# Editing a nanobody against a Streptomyces acyl-CoA thioester hydrolase

The target is an acyl-CoA thioester hydrolase from Streptomyces. The site is mostly a face of beta strands, bordered by loops and a helix, where small nonpolar side chains lie beside acidic ones.

Target sequence: MRVRVPFSDVDMHGHVHNGVYFSYVETALNTFLREAGLSGSFDPQRNDVVYHVRRTEFVYHSPAGFEDLLDVTPHVSRVGTKSLTFAAAVTRAEDGRPVADAEVVWVCVDRRSGRTTPVPGPTRAALASAAAERLAPAPEDG

Starting nanobody: QVQLQESGGGLVQAGGSLRLSCAASGNIYRILRMGWYRQAPGKEREFVAAIIYTGTASYADSVKGRFTISRDNAKNTVYLQMNSLKPEDTAVYYCASFMLKYWGQGTQVTVSS

Predicted structure:
């Protein structure tokens, strides 16, 4: 996903406010899931489970400013039993320079009980397939 | 647990070449970005090069045109080909994972004049 930094996203230092990167990452994740055909699996109105953000971490490498072009590249980092971990790299489109790294953990929750619950099997399989269509993971050699 | 192991450092004359390797092992996520950093004595650690899993690479200005980062996703290994080495390239070179979460122990590169 490519973003041109709008005027409203910069703070008094002339840089993208740190919290705005969270919105870029969420938009990129939602775009990734839509393009993989998975929007329905994550629609809280159509499923017995919902996903809540449990944790978000950011590492900031360099600032971005008004009108900069940023590439937000999402990745499925881990499919756990009851959680999903996504990663996203934010880079300058011009030269690939790192701007921010993000890790986002979603926890799978039963919509009725509010308790954590295993990620549904079809969702797990579909995420594994979508991740494999990027760069092939290296075989584990040990 | 991810473990990062650098190799390929050593002593080389100015104008020479070295190839650094960084092998990742353990509980591997698909590592989104791997990078090389270096620290000379008395200086802060600085960015050298990074590569994301799509193959997009970025370089510090001081090494552009001389260094090339690459990755072998089948081996979970990242390489830094260092050509036209200068005495100012002398440093401990560290491999770092995405989020700067895991670091290798470092490998010494010494460039003699």
């Amino acid at each position: 996903m490519r973003v041109r930094v709008p005027f409203s996203d910069v703070d008094m230092h002339g840089h993208v406010h740190n919290g705005v990167y969270f919105s870029y990452v969420e938009t990129a994740l939602n775009t990734f899931l839509r393009e993989a055909g998975l929007s329905g699996s994550f629609d809280p109105q159509r499923n017995d489970v919902v996903y809540h953000v449990r944790r978000t971490e950011f590492v900031y490498h360099s600032p971005a400013g008004f009108e900069d072009l940023l590439d937000v590249t999402p990745h499925v980092s881990r499919v756990g039993t009851k959680s999903l971990t996504f990663a996203a790299a934010v880079t300058r489109a011009e030269d690939g320079r790192p701007v921010a790294d993000a890790e986002v953990v979603w926890v799978c929750v039963d919509r009725r009980s509010g308790r954590t619950t295993p990620v549904p099997g079809p969702t797990r399989a579909a995420l594994a397939s979508a991740a494999a269509e990027r760069l092939a993971p290296a075989p584990e050699d040990g | 647990q991810v473990q990062l192991q650098e190799s390929g450092g050593g002593l080389v004359q100015a104008g020479g070449s070295l190839r650094l390797s960084c092998a990742a092992s353990g509980n591997i996520y698909r590592i989104l970005r791997m990078g090389w950093y270096r620290q000379a004595p008395g200086k802060e650690r600085e960015f050298v090069a990074a590569i994301i899993y799509t193959g997009t690479a970025s370089y510090a200005d001081s090494v552009k045109g001389r260094f090339t980062i690459s990755r072998d996703n089948a081996k979970n290994t990242v390489y830094l080909q260092m050509n036209s080495l200068k005495p100012e390239d002398t440093a401990v070179y560290y491999c770092a994972s995405f989020m700067l979460k895991y670091w290798g122990q470092g490998t010494q590169v010494t460039v003699s004049s």

Every structure and binding effect described here is a computational prediction, not a measurement. Residues are numbered sequentially along each chain, not by an antibody scheme. Each variant is made from the best nanobody so far, called the reference.

## 1. Ala50 to Ser and Ser58 to Tyr

In the binder's CDR2 loop, Ala50 grazes target Pro98 and Ser58 rests on target Gly96. With these edits, the modelled complex seems far more tightly bound, and the variant becomes the reference.

The pose shifts, and Tyr58 covers the target loop from Asp95 to Pro98, hydrogen bonding to Arg97. Ser50 remains marginal, so the broad ring is the likelier cause, though the edits are not separated.

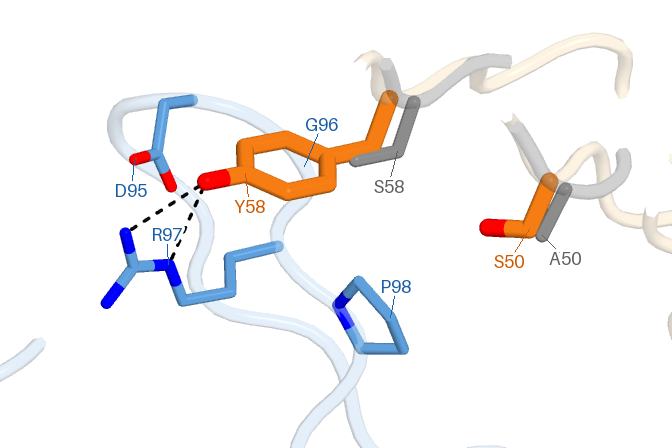
Ser58 to Tyr and Ala50 to Ser beside target Asp95 through Pro98, with old side chains gray, new ones orange and target residues blue. Throughout, dashed lines are the polar contacts of just the one model drawn; the description keeps to bonds found in a majority of the models.

## 2. Tyr58 to Thr

Tyr58 spans target Asp95 through Pro98. My guess from the prediction is that threonine greatly weakens binding, so tyrosine stays.

No reliable pose emerges. A short, branched side chain presumably cannot cover the loop as a ring does.

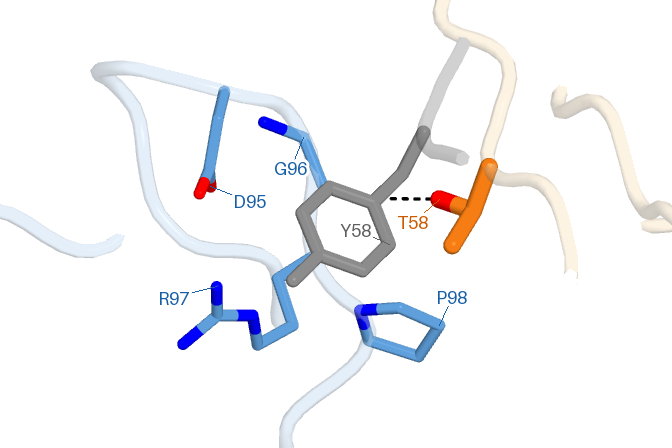
Tyr58 to Thr beside target Asp95 through Pro98.

## 3. Tyr58 to Asp and Phe98 to Tyr

Tyr58 covers the same loop, while Phe98 in CDR3 lies on target Ala87, Ala88, Asp101 and Ala102. This pair is flagged as probably looser than the reference in the prediction, and is dropped.

In a shifted pose, Asp58 keeps only target Pro98, and Tyr98 meets target Ala87 and hydrogen bonds to Glu103. Lost loop coverage may outweigh the new bond.

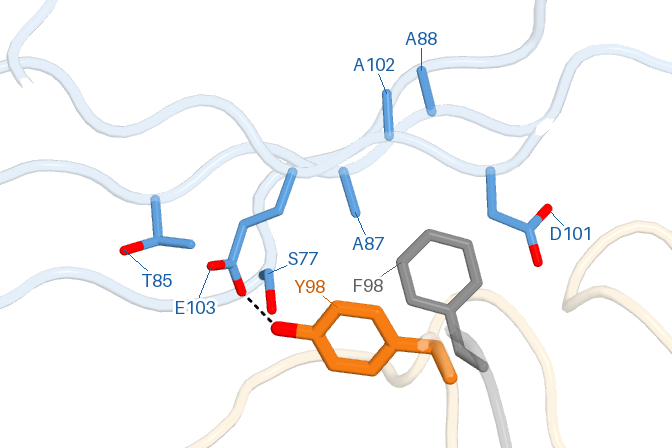
Phe98 to Tyr near target Ala87, Ala88 and Asp101 through Glu103.

## 4. Tyr53 to Leu

Tyr53 in CDR2 touches target Thr73 and Leu135. Leucine probably improves predicted binding, and it is carried forward.

Leu53 settles against target His75, to which the backbone of binder Arg30 now hydrogen bonds. The smaller side chain may let the neighbouring CDR1 loop seat better.

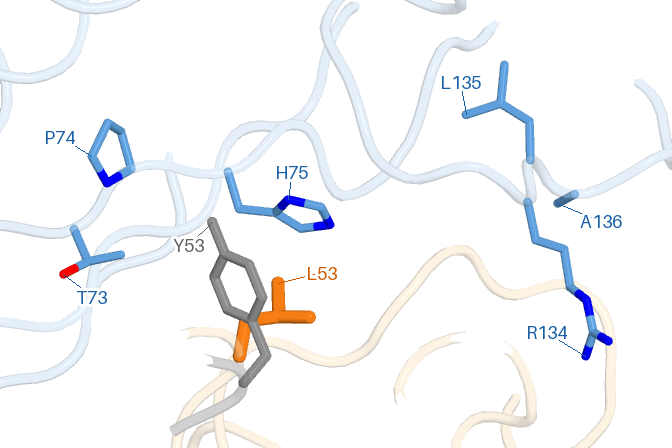
Tyr53 to Leu near target Thr73, His75 and Leu135.

## 5. Arg30 to Tyr and Thr56 to Pro

Arg30 bonds through its backbone to target His75, and Thr56 in CDR2 rests on target Gly96. The computed effect on binding, judged against the reference, is a reduction. Neither edit is kept.

Tyr30 finds no lasting partner and Pro56 only brushes Gly96. Binder Lys101 also loses its salt bridge to target Glu103, suggesting a wider disturbance.

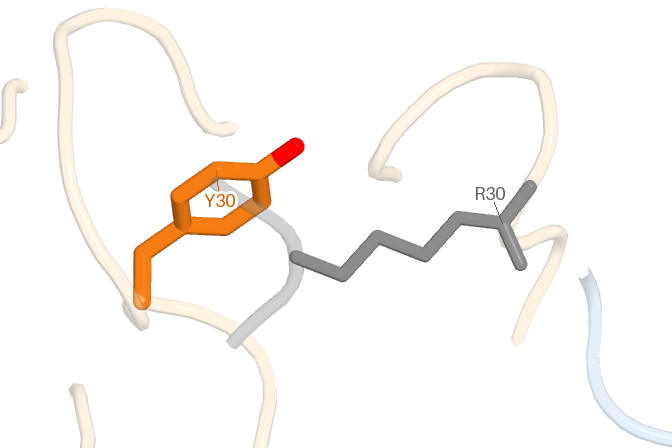
Arg30 to Tyr, with the old binder laid onto the new pose and no target residue close enough to draw.

## 6. Arg33 to Lys and Ala57 to Ser

Arg33 in CDR1 lies against target Pro98 and forms a salt bridge with Asp101. Ala57 in CDR2 skims target Asp95 and Gly96. With both edits, the modelled complex seems about as tightly bound, and the reference stands.

Lys33 keeps the salt bridge and Ser57 stays peripheral, so charge may matter more than shape at position 33.

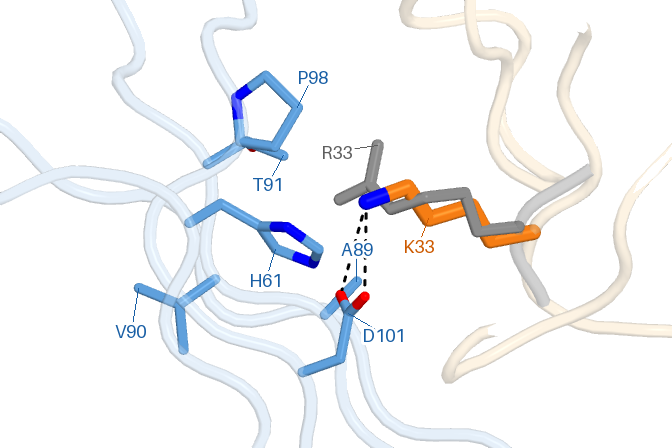
Arg33 to Lys near target Pro98 and Asp101.

## 7. Arg33 to Ala

Arg33 contacts target Pro98 and Asp101. My expectation from the model is that alanine weakens binding sharply, so it is set aside.

The binder cannot be placed with confidence. A plausible cause is that a methyl group leaves target Asp101 without its positive partner.

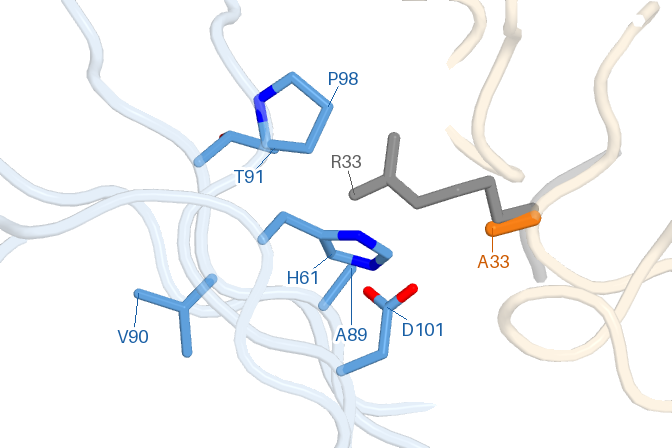
Arg33 to Ala, laid onto the earlier design's pose, near target Pro98 and Asp101.

## 8. Leu32 to Met

Leu32 in CDR1 sits on target His75 and Ala87 through Ala89. Methionine is predicted to be about level with the reference, and leucine stays.

Met32 keeps those partners and adds target Thr73 and Pro74, while binder Arg30 loses its backbone bond. Either hydrophobic chain seems to suit this alanine patch.

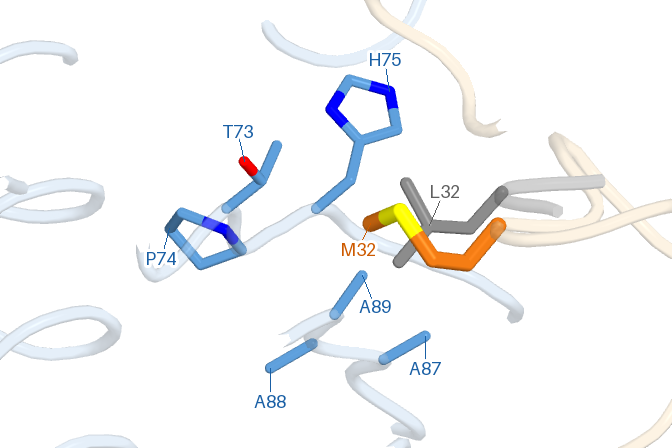
Leu32 to Met near target Thr73 through His75 and Ala87 through Ala89.

## 9. Arg33 to Gln

Arg33 pairs with target Asp101 and leans on Pro98. Glutamine is expected to impair binding severely and is not kept.

Gln33 makes only glancing contacts and no salt bridge. Since lysine is tolerated and alanine is not, the likely requirement is positive charge, which polarity alone cannot replace.

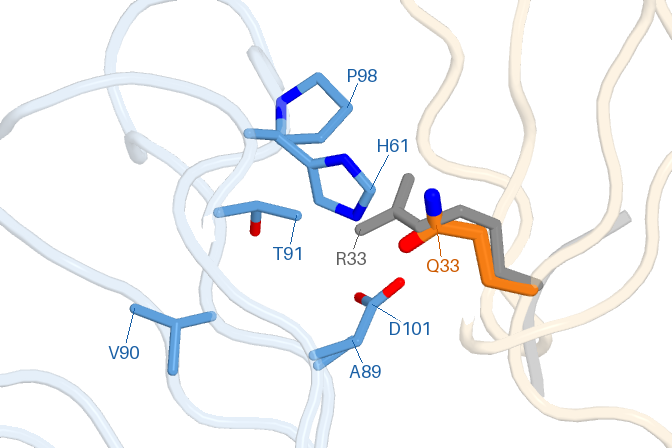
Arg33 to Gln near target His61, Ala89, Pro98 and Asp101.

## 10. Tyr29 to His and Tyr58 to Val

Tyr29 in CDR1 lies along target Ser77 through Val79, and Tyr58 along target Gly96 through Pro98. The predicted effect on binding is a large reduction, so both tyrosines remain.

His29 hardly reaches its strand, and Val58 loses target Arg97. Both smaller residues cover less surface, and either could be responsible.

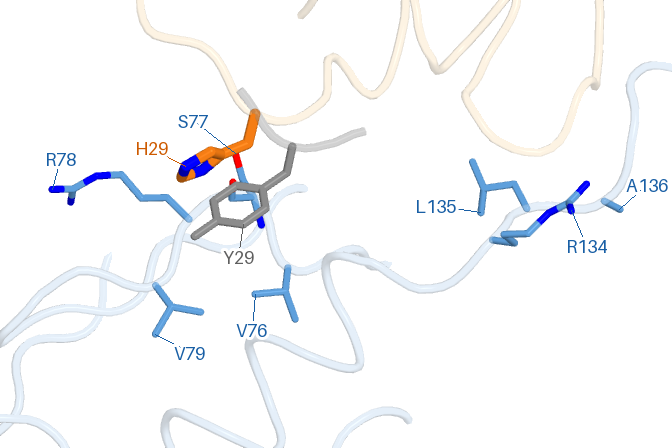
Tyr29 to His near target Val76 through Val79.

## 11. Arg30 to Gly and Ile52 to Leu

Arg30 holds target His75 through a backbone hydrogen bond, while Ile52 in CDR2 only grazes target Thr73, Ala89 and Thr91. With these edits, the modelled complex seems more tightly bound, and this becomes the reference.

Gly30 preserves the bond, which needs no side chain, and binder Tyr29 gains its own backbone bond to His75. Leu52 now rests on target Ala89. Backbone freedom, a closer nonpolar fit or both may help.

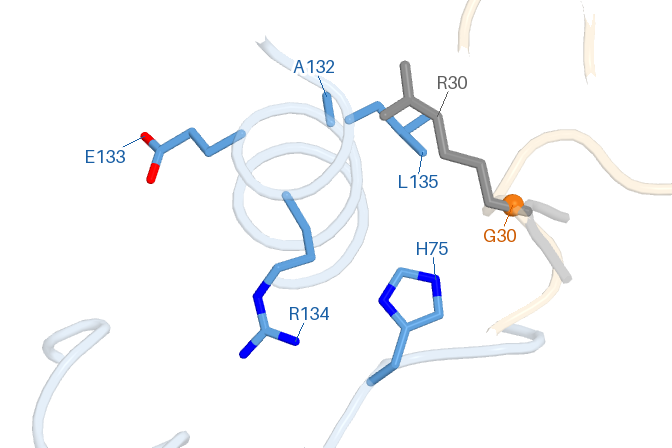
Arg30 to Gly near target His75 and Ala132 through Leu135.

## 12. Leu32 to Phe and Tyr58 to Ser

Leu32 covers target His75 and the alanine patch, and Tyr58 covers target Asp95 through Pro98. My reading of the prediction is that this pair greatly weakens binding. The reference stands.

Phe32 keeps the same partners, but binder Tyr29 and Gly30 lose their bonds to His75, and Ser58 retains only target Gly96. Crowding in CDR1 may compound the loss of the tyrosine ring.

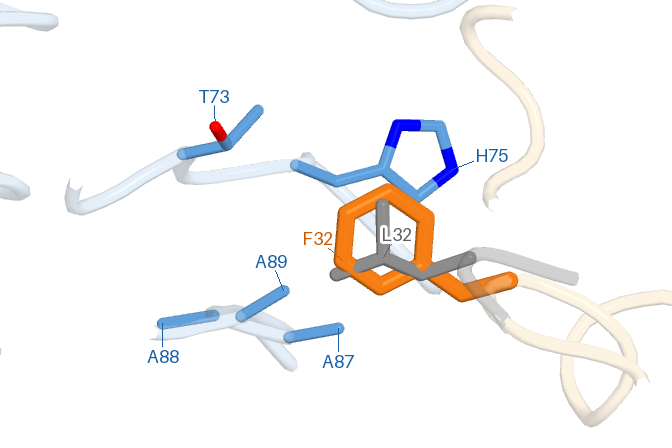
Leu32 to Phe near target His75 and Ala87 through Ala89.

## 13. Met99 to Ala

Met99 in CDR3 bridges the target strands carrying Glu57 through Val59 and Asp101 through Glu103. The model flags alanine as probably looser than the reference, so methionine stays.

Ala99 merely brushes target Asp101, apparently lacking the reach to span the strands.

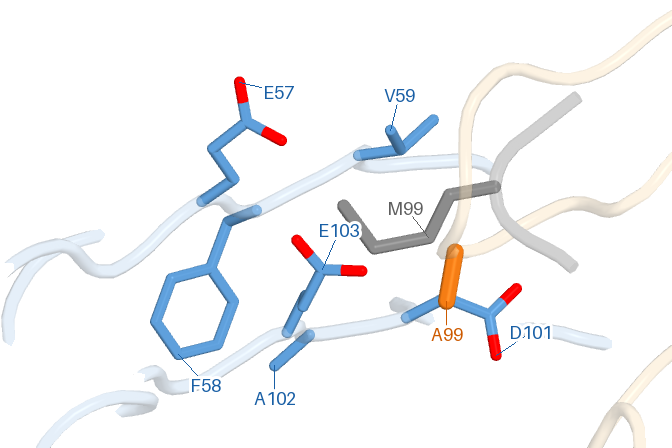
Met99 to Ala near target Glu57 through Val59 and Asp101 through Glu103.

## 14. Thr56 to Gln and Met99 to Lys

Thr56 now only skims target Gly96, while Met99 spans those same acidic strands. These edits probably impair computed binding severely, and both are dropped.

Gln56 has no stable contact. Lys99 forms salt bridges with target Glu57 and Glu103 but loses target Phe58 and Ala102, and binder Gly30 loses its backbone bond. The bridges may not repay the cost of stripping water from lysine, although Gln56 could share the blame.

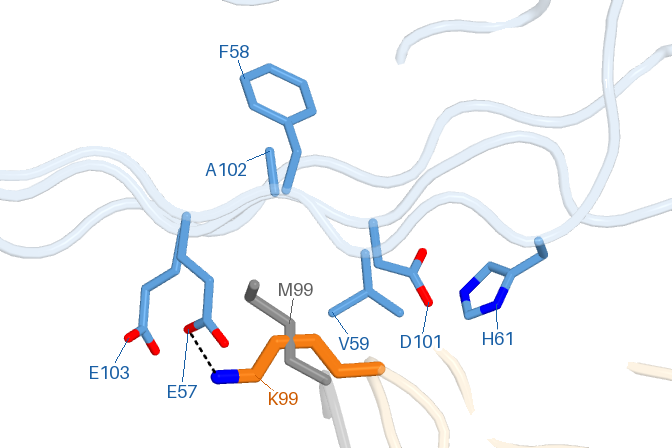
Met99 to Lys near target Glu57, Val59, Asp101 and Glu103.

## 15. Gly30 to Arg and Tyr58 to Ser

Gly30 bonds to target His75, and Tyr58 lies across target Asp95 through Pro98. The predicted effect of restoring both starting residues is a reduction in binding, so the reference is unchanged.

Arg30 keeps its backbone bond, but binder Tyr29 loses its own, and Ser58 scarcely meets the loop. Both losses may contribute.

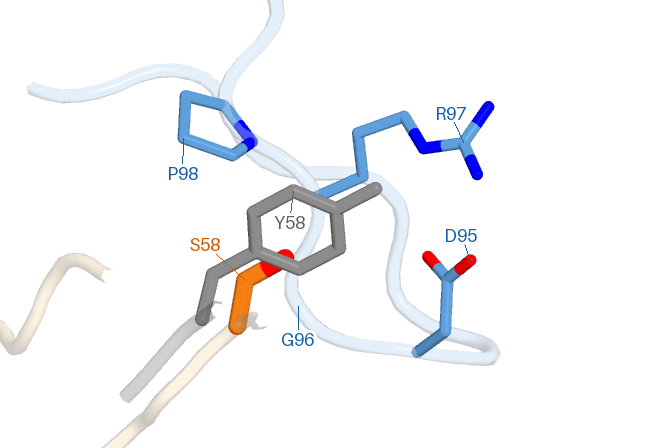
Tyr58 to Ser beside target Asp95 through Pro98.

## 16. Leu52 to Asn

Leu52 rests on target Ala89. With asparagine, the modelled complex seems far more loosely bound, and leucine is retained.

Asn52 makes no consistent contact, and binder Tyr29 and Asn73 lose target Val79 and Leu135, respectively. A polar amide is probably a poor partner for alanine's methyl group.

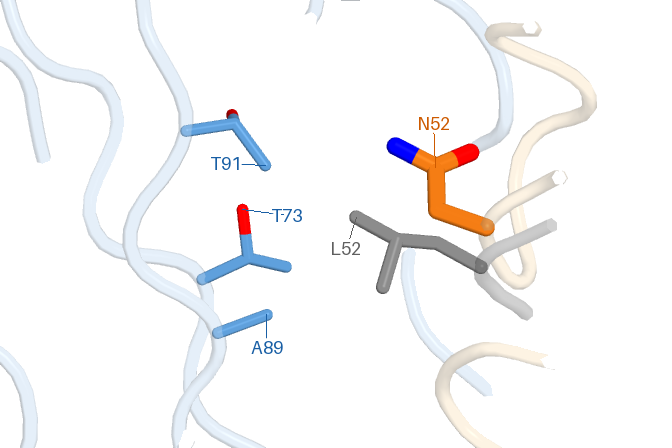
Leu52 to Asn near target Thr73, Ala89 and Thr91.

## The best design and what this target wants

Variant 11 is the best overall, with a confidently modelled interface and far better predicted binding than the start. It carries Arg30 to Gly, Ala50 to Ser, Ile52 to Leu, Tyr53 to Leu and Ser58 to Tyr.

Final nanobody: QVQLQESGGGLVQAGGSLRLSCAASGNIYGILRMGWYRQAPGKEREFVASILLTGTAYYADSVKGRFTISRDNAKNTVYLQMNSLKPEDTAVYYCASFMLKYWGQGTQVTVSS

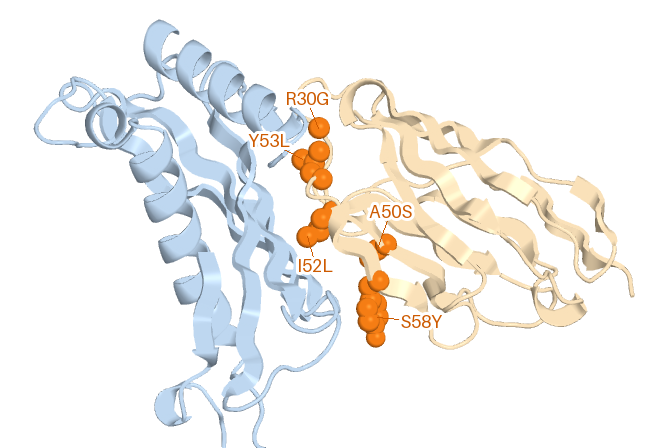
The final complex, with the target pale blue, the binder pale orange and side chains that differ from the start as orange spheres.

At the centre of the site, the predictions favor nonpolar binder side chains: leucine or methionine at 32 over the target's alanine patch, Leu52 on target Ala89, Leu53 on target His75, and the long Met99 across the strands. Binder Phe98 and Tyr29 also cover strand surface, though neither is tested alone.

Around that centre, they favor tyrosine at binder position 58 over the target's Asp95 through Pro98 loop, a positive charge at 33 facing target Asp101, and a CDR1 backbone able to hydrogen bond to target His75. They disfavor shrinking 58 or 99, neutralizing 33 and making 52 polar. Lysine at 99, tried only alongside another edit, cautions against trading hydrophobic coverage for salt bridges, even beside acidic residues.